Tuning a minibinder against a carboxymuconolactone decarboxylase-like protein

The starting design is a 93-residue minibinder: GLEELLEEIKEEYRKFKNEDGFKIVSLSYKDLVLVITFDRDENSVTINTNFGHEMDYYGEDLEEALEKALKDLKKKLESGELDKPNPNKPLPF

Its target is a carboxymuconolactone decarboxylase-like domain-containing protein from Bacteroidota: MKKERINYQEAPKEIYELMLNIESYLKKCGIDHSLIELIKIRTSQINGCGYCLDMHHKDALKAGEEFKRLYLLPAWEESPVYSEKERIVLNLTEVLTKLSSSSAGVVEEAYQKMSGHYSKTQIAQIVFAICQINSWNRIAITFGNIPGSYEVG

Computed backbone of the complex, before any changes:
């Protein structure tokens, strides 16, 4: 049975301060919030972060996301329920999350697809969203935060 | 203390007063980190904490939103409401 190793309140608050600033920026920068949630969920699936999966699934549904778009997300390449702009971001999400398995050519191709639909500013914002959830995944996994505890209370 | 925190928030707002868009600042109070967003486009002030609290305030202008935010924040800090994690969202992401 998985047991929590570090409660998030036991980590220095200064670490969360830096991450909270990025979260607040991403909420205000103009990138569609539905897209940010897809990034967070897909990344969490790839990294196996159950705590983050549970949280962002619930957040997306509360915000009006369709259940089908969430359960098909692991097979997004074969699924017709995502827009072209969403697919391009999901591809970048795969590439950057599995970075050690991504050649320079694969990264270049992912970037060129992005550049056809997003400005350089928007690409940077999306990259930071991908980096941010990857960091949260690693934190939650290492701390052993228990999936499903998000709504305890 | 608390009055120093409230004055520091006002000071950060004054630095933003004549600017467009939004500004994010972070301040500490005891064990809390308060990440405060001033948004002129929405006339809103948002306060997020490291304990998962999120409080949104709106006004006819940003100054009104700030007044609401300062009043409610003071009340919540004095009551101890923010001393415990948000039971519905203890992490802020």
């Amino acid at each position: 049975m998985k047991k929590e190793r570090i409660n998030y309140q036991e980590a220095p608050k200064e670490i969360y301060e830096l991450m909270l600033n990025i979260e607040s920026y991403l909420k205000k920068c103009g990138i569609d919030h539905s897209l940010i949630e897809l990034i967070k969920i897909r990344t969490s699936q790839i990294n196996g972060c159950g705590y983050c999966l549970d949280m962002h699934h619930k957040d997306a549904l509360k915000a009006g996301e369709e259940f089908k778009r969430l359960y098909l997300l692991p097979a997004w390449e074969e699924s017709p329920v995502y827009s072209e702009k969403e697919r391009i971001v999901l591809n970048l999400t795969e590439v950057l999350t599995k970075l050690s398995s991504s050649s320079a050519g694969v990264v270049e191709e992912a970037y060129q697809k992005m550049s056809g639909h997003y400005s350089k500013t928007q690409i940077a914002q999306i990259v930071f969203a991908i980096c941010q959830i990857n960091s949260w995944n690693r934190i939650a996994i290492t701390f052993g935060n228990i999936p499903g505890s998000y709504e305890v209370g | 203390g608390l009055e120093e925190l409230l004055e520091e928030i006002k000071e950060e707002y004054r630095k933003f007063k004549n600017e467009d868009g939004f500004k994010i600042v972070s301040l500490s109070y005891k064990d809390l980190v308060l990440v405060i967003t001033f948004d002129r486009d929405e006339n809103s002030v948002t306060i997020n904490t490291n304990f998962g609290h999120e409080m949104d305030y709106y006004g006819e202008d940003l100054e009104e939103a700030l007044e609401k935010a300062l009043k409610d924040l003071k009340k919540k800090l004095e009551s101890g409401e923010l001393d415990k994690p948000n039971p519905n969202k203890p992490l802020p992401f």

The binder lays its sheet across a helical stretch of the target, from Lys13 to Lys28, while its tail reaches target Tyr8, Tyr51 and Trp136. All structures and binding effects here are computed predictions, not laboratory measurements. Below, residues belong to the binder unless marked as the target's, and each design builds on the current lead, initially the starting design.

1. Problem: After p.Leu32Asn and p.Ser44Asn, does the binder bind more or less avidly? Solution: Less avidly, the prediction suggests. Strand residues Leu32 and Ser44 only graze target Lys13 and Lys28, respectively. The variant cannot be placed reliably on the target, and such light contacts do not explain why.

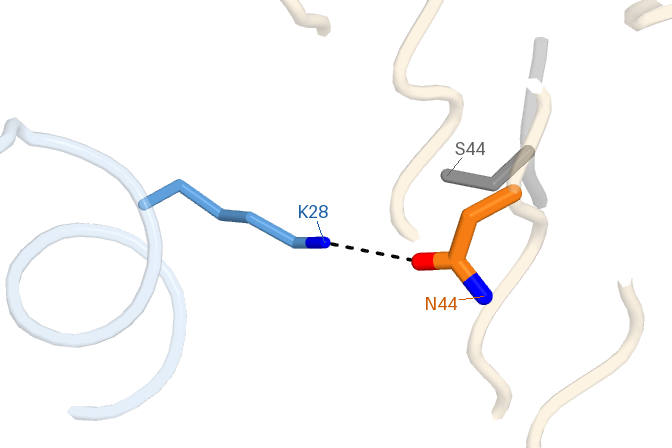
The p.Ser44Asn site, with the old side chain gray, the new one orange and target Lys28 blue. Each close-up shows one of several predicted models, with close polar atoms joined by dashes; only those that persist from model to model count as bonds in the text.

2. Problem: Do p.Ser26Glu and p.Phe51Tyr improve or worsen binding? Solution: They greatly worsen predicted binding, leaving no dependable pose. Ser26, on the first strand, hydrogen-bonds to target Glu17 and Asn21, while loop residue Phe51 brushes target Tyr8 and Gln9. A longer, acidic side chain may crowd and repel target Glu17, though neither mutation is tested alone.

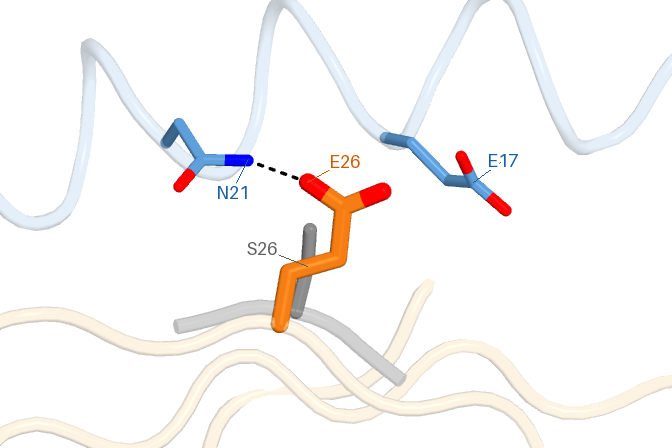
Mutation p.Ser26Glu beside target Glu17 and Asn21.

3. Problem: Should p.Ser28His with p.Thr46Asp be considered a gain-of-binding variant? Solution: Yes, it is predicted to gain binding and becomes the current lead. Ser28 skims target Lys13, whereas His28 rests against target Glu17 and hydrogen-bonds to it. On the third strand, Asp46 replaces an unengaged threonine and forms a salt bridge with target Lys28, which also gains a hydrogen bond from Ser44. Together these plausibly outweigh Glu54's lost bridge to target Lys27.

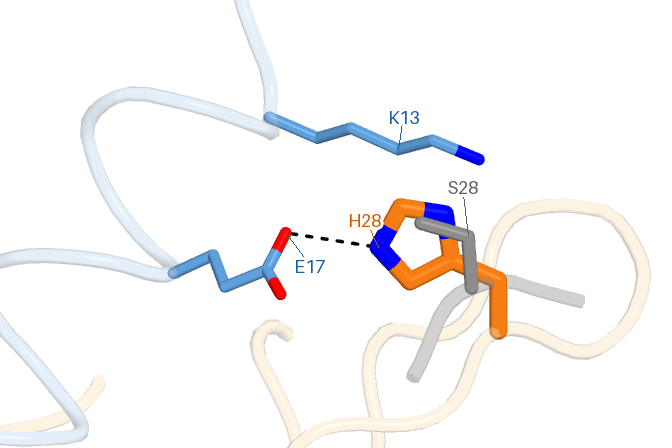
Mutation p.Ser28His with target Lys13 and Glu17.

4. Problem: Does p.Asp39Glu with p.Thr49Ile retain, exceed or fall short of the current lead's binding? Solution: It falls far short in the prediction, with no trustworthy placement. In the current lead's sheet, Asp39 pairs with target Lys28 and Thr49 grazes target Leu20. Glutamate keeps the charge, so its extra length or isoleucine's bulk may be responsible.

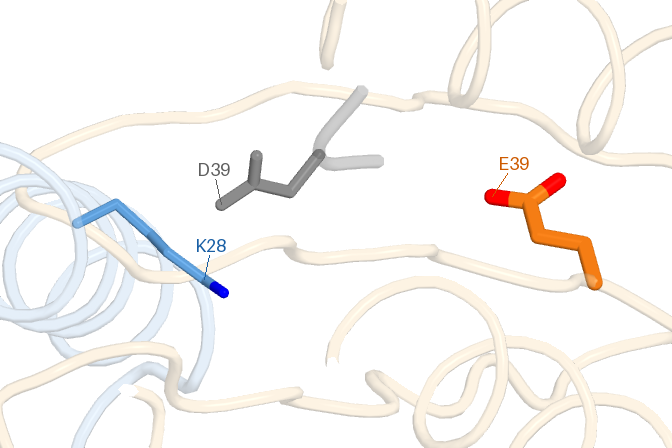
Mutation p.Asp39Glu, overlaid on the earlier design's pose, with target Lys28.

5. Problem: Will p.Phe22Leu and p.Glu42Leu let the binder engage more strongly? Solution: No, far less strongly, as modelled. On the first strand, Leu22 still meets target Tyr25 and Lys28, but offers less surface than the ring. In a loop, Leu42 gives up glutamate's salt bridge to target Lys28. Either loss could matter.

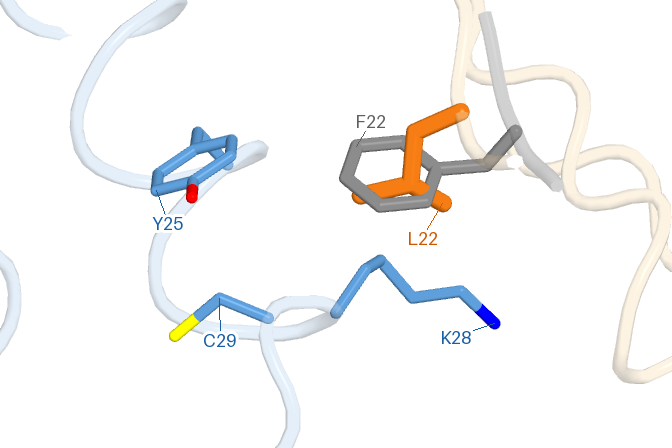
Mutation p.Phe22Leu with target Tyr25, Lys28 and Cys29.

6. Problem: Is p.Pro87Asn with p.Lys89Arg likely to gain or lose affinity? Solution: Likely neither; predicted affinity holds, and the current lead stays. Tail position 87 makes no lasting contact either way. Arg89 preserves the salt bridge to target Asp59 and trades target Met55 for packing and a hydrogen bond with target Tyr150, apparently an even exchange.

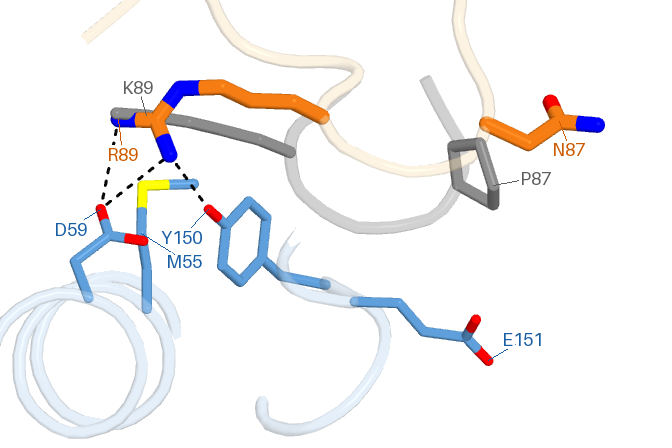
Mutations p.Lys89Arg and p.Pro87Asn with target Met55, Asp59, Tyr150 and Glu151.

7. Problem: After p.Asn88Lys and p.Leu91Met, is binding more or less avid? Solution: More avid, by prediction, and both carry forward. Asn88 only brushes target Tyr150, while Lys88 lies against target Glu151, their backbones hydrogen-bonded. Met91 keeps leucine's contacts with target Tyr8 and Tyr51, exchanges target Tyr16 for Trp136 and Asn145, and adds a backbone hydrogen bond to target Tyr51. Flexible methionine may seat the tail better, although Lys89 loses its salt bridge.

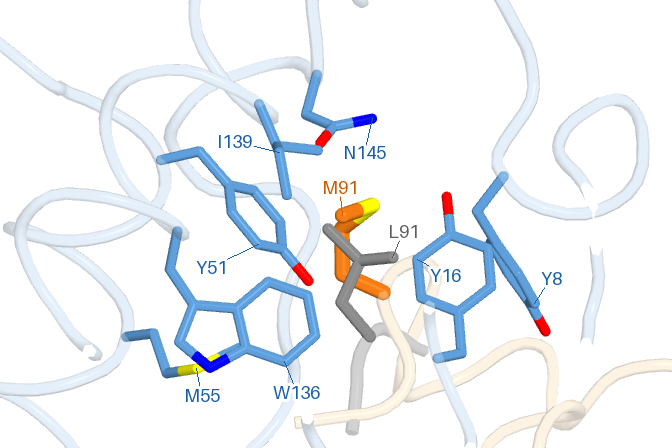
Mutation p.Leu91Met among target Tyr8, Tyr16, Tyr51, Trp136 and Asn145.

8. Problem: Do p.Leu32Tyr and p.Asp39Pro improve or worsen binding? Solution: They sharply worsen computed binding. Tyr32 gains only a glancing contact with target Lys13. Pro39 still touches target Lys28 but cannot form aspartate's salt bridge, and proline may also distort the second strand.

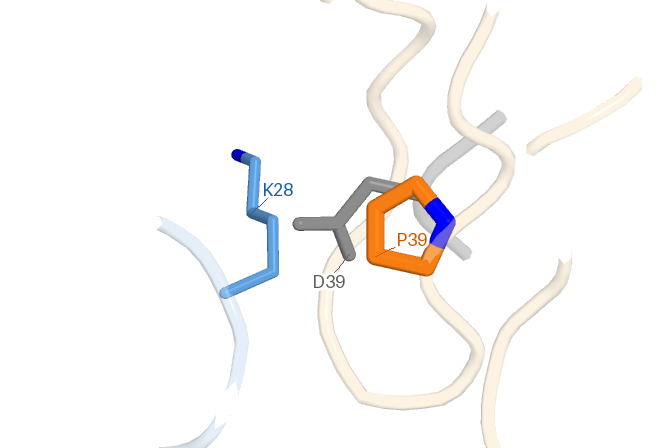
Mutation p.Asp39Pro beside target Lys28.

9. Problem: Is p.Val35Tyr with p.Asn86Leu a gain-of-binding variant? Solution: No, predicted binding drops steeply and the pose becomes uncertain. Val35, on the second strand, nestles against target Leu20 and Asn21, where tyrosine is probably too large. Asn86 merely skims target Tyr8, but its replacement could contribute.

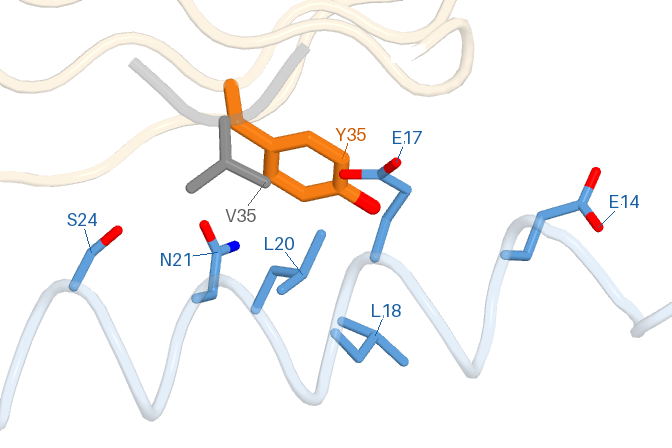
Mutation p.Val35Tyr with target Glu17, Leu20, Asn21 and Ser24.

10. Problem: Does p.Phe22Trp with p.Asp46Asn retain, exceed or fall short of the current lead's binding? Solution: It retains it, as modelled, and is not adopted. Trp22 keeps target Tyr25 and Lys28, loses target Cys29 and hydrogen-bonds to the backbone of target Lys28. Asn46 forfeits aspartate's bridges to target Lys27 and Lys28, while Glu54 replaces Asp56 as a partner of target Lys27. Gains and losses may cancel.

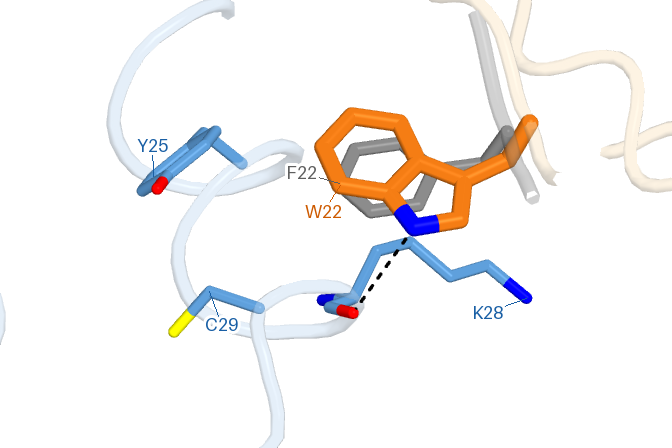
Mutation p.Phe22Trp with target Tyr25, Lys28 and Cys29.

11. Problem: Will p.Asp39Tyr and p.Asp56Leu make the binder engage more strongly? Solution: No, weaker binding is expected. Tyr39 touches target Lys28 without a salt bridge, and Leu56, on the fourth strand, abandons the bridge to target Lys27. Asp46 also loses its pairing with target Lys28, suggesting too little negative charge remains around these lysines.

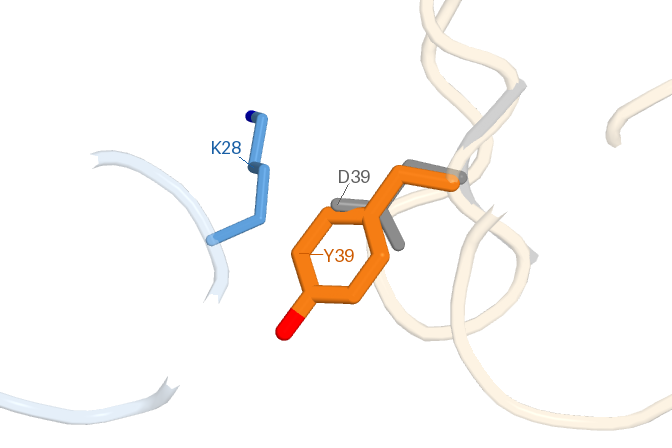
Mutation p.Asp39Tyr beside target Lys28.

12. Problem: Is p.Leu32Arg with p.Asn86Leu likely to gain or lose affinity? Solution: A large loss is predicted. Neither side chain at position 32 holds the target, and position 86 loses only a faint touch on target Tyr8. The contacts do not account for this result.

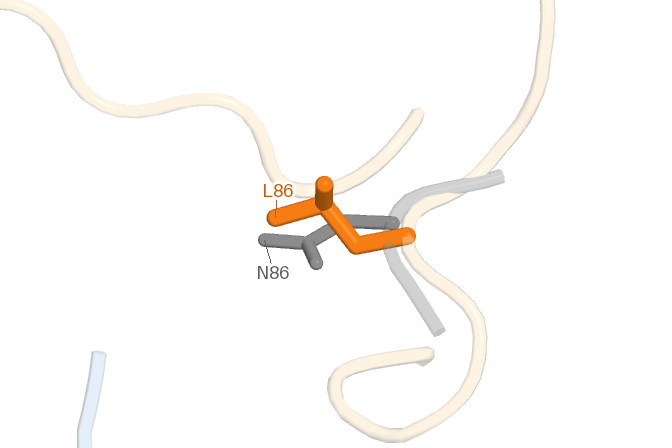
Mutation p.Asn86Leu, with no target residue near enough to draw.

13. Problem: After p.Val35Leu and p.Pro90Leu, is binding more or less avid? Solution: Far less avid in the prediction, with no reliable pose. Val35 fits against target Leu20 and Asn21, while Pro90 lightly meets target Tyr8, Tyr51 and Ser149. Even leucine may overfill the first site, or losing proline may loosen the tail.

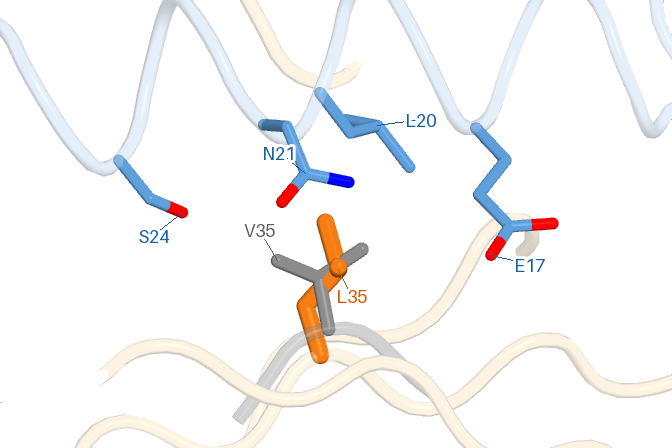
Mutation p.Val35Leu with target Glu17, Leu20, Asn21 and Ser24.

14. Problem: Do p.Val33Ile and p.Pro90Met improve or worsen binding? Solution: They worsen modelled binding. Ile33, on the second strand, covers target Lys13 and Glu17 as valine does. Met90 grazes only target Tyr8, dropping proline's light contacts with target Tyr51 and Ser149. These differences explain little, though proline's rigidity may again matter.

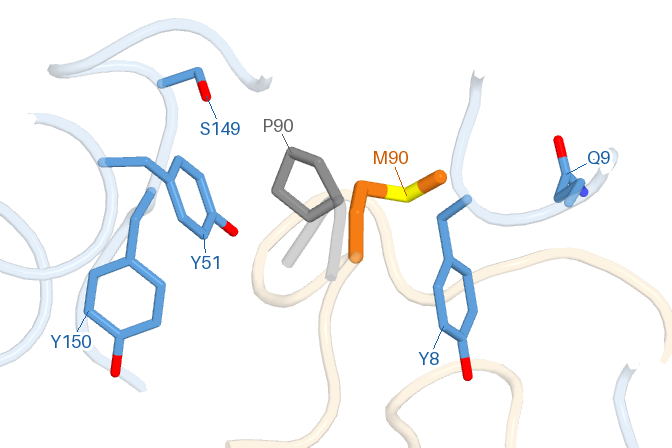
Mutation p.Pro90Met with target Tyr8, Tyr51 and Ser149.

15. Problem: Should p.Ile24Phe with p.Pro85Lys count as a gain-of-binding variant? Solution: No, it loses much predicted binding. Ile24, on the first strand, contacts target Ser24 and Tyr25; Phe24 keeps only the tyrosine. Lys85 loses proline's contact with target Gln9. Ser26 and Val35 both lose interactions with target Asn21, so the larger ring may displace the sheet.

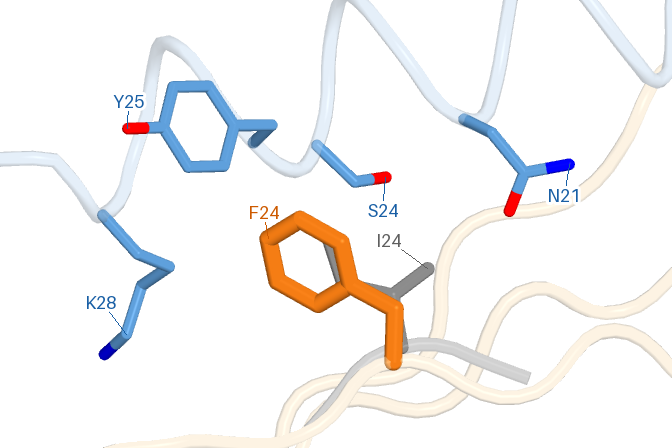
Mutation p.Ile24Phe with target Asn21, Ser24, Tyr25 and Lys28.

16. Problem: Does p.Asn43Pro with p.Gly52Ala retain, exceed or fall short of the current lead's binding? Solution: It exceeds it in the prediction and becomes the current lead. Loop position 43 stays unengaged, and strand position 52 still just brushes target Tyr8, but Asn50 now rests on target Lys13. Both mutations restrict backbone motion and may steady the fold; their own contacts offer no explanation.

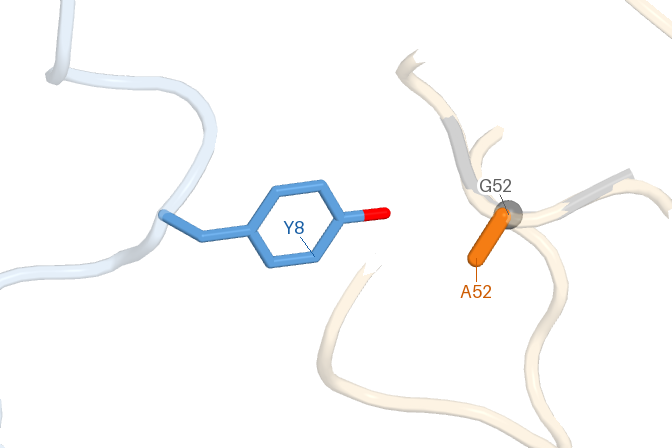
Mutation p.Gly52Ala beside target Tyr8.

17. Problem: Will p.Phe22Met and p.Glu42Lys let the binder engage more strongly? Solution: No, computed binding is much weaker. Met22 keeps target Tyr25 and Lys28 but loses target Cys29. Lys42 puts positive charge beside target Lys28, probably turning a salt bridge into repulsion.

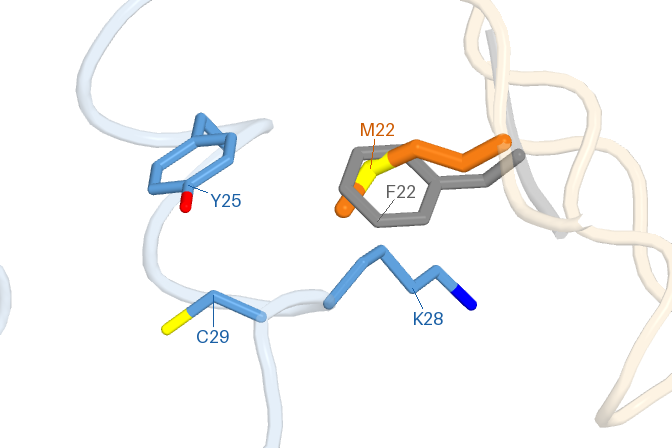
Mutation p.Phe22Met with target Tyr25, Lys28 and Cys29.

18. Problem: Is p.Glu12Arg with p.Asp61Thr likely to gain or lose affinity? Solution: Likely neither; predicted affinity holds, and neither mutation is kept. Helix position 12 and loop position 61 make no persistent target contact before or after, which fits the neutral result.

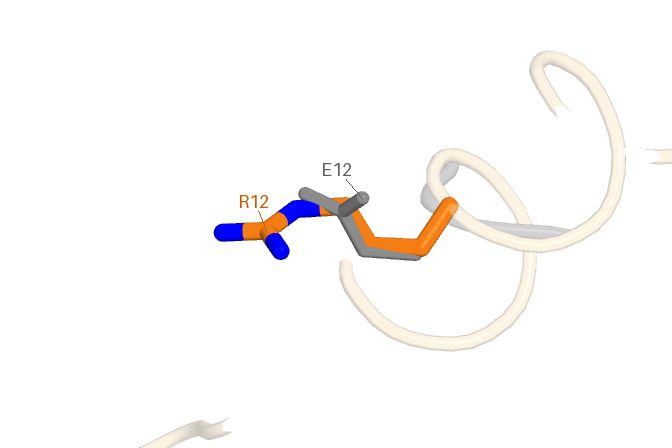
Mutation p.Glu12Arg, with no target residue near enough to draw.

The best overall is design 16, predicted to bind far better than the start. It carries p.Ser28His, p.Asn43Pro, p.Thr46Asp, p.Gly52Ala, p.Asn88Lys and p.Leu91Met: GLEELLEEIKEEYRKFKNEDGFKIVSLHYKDLVLVITFDRDEPSVDINTNFAHEMDYYGEDLEEALEKALKDLKKKLESGELDKPNPKKPMPF

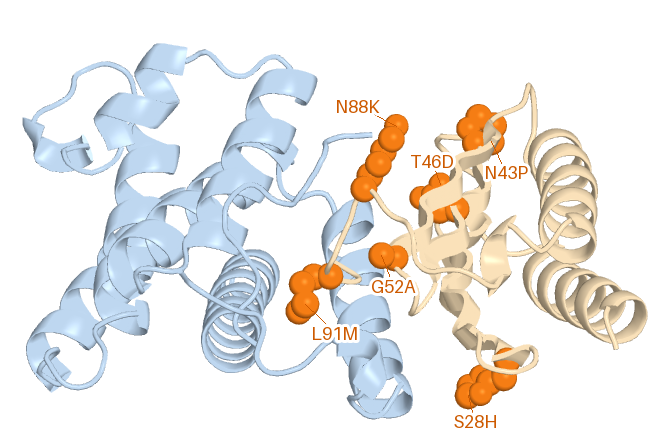
The final complex, with the target pale blue, the binder pale orange and changed side chains as orange spheres.

Because mutations come in pairs, lessons about single positions remain inferences. The predictions favor acidic side chains at binder positions 39, 42, 46 and 56, facing target Lys27 and Lys28. Along the sheet they favor an aromatic ring at 22, compact branched residues at 24, 33 and 35, and hydrogen-bond donors Ser26 and His28 opposite target Glu17. They also favor Pro43 with Ala52, and a tail in which Lys88, Pro90, Met91 and Phe93 spread over the target's aromatic-rich patch. They disfavor extra bulk at 24 and 35, an acid at 26, stripping the acids around target Lys28, and replacing Pro90. Even lightly engaged Leu32 and Asn86 deserve caution, since every design altering them loses predicted binding.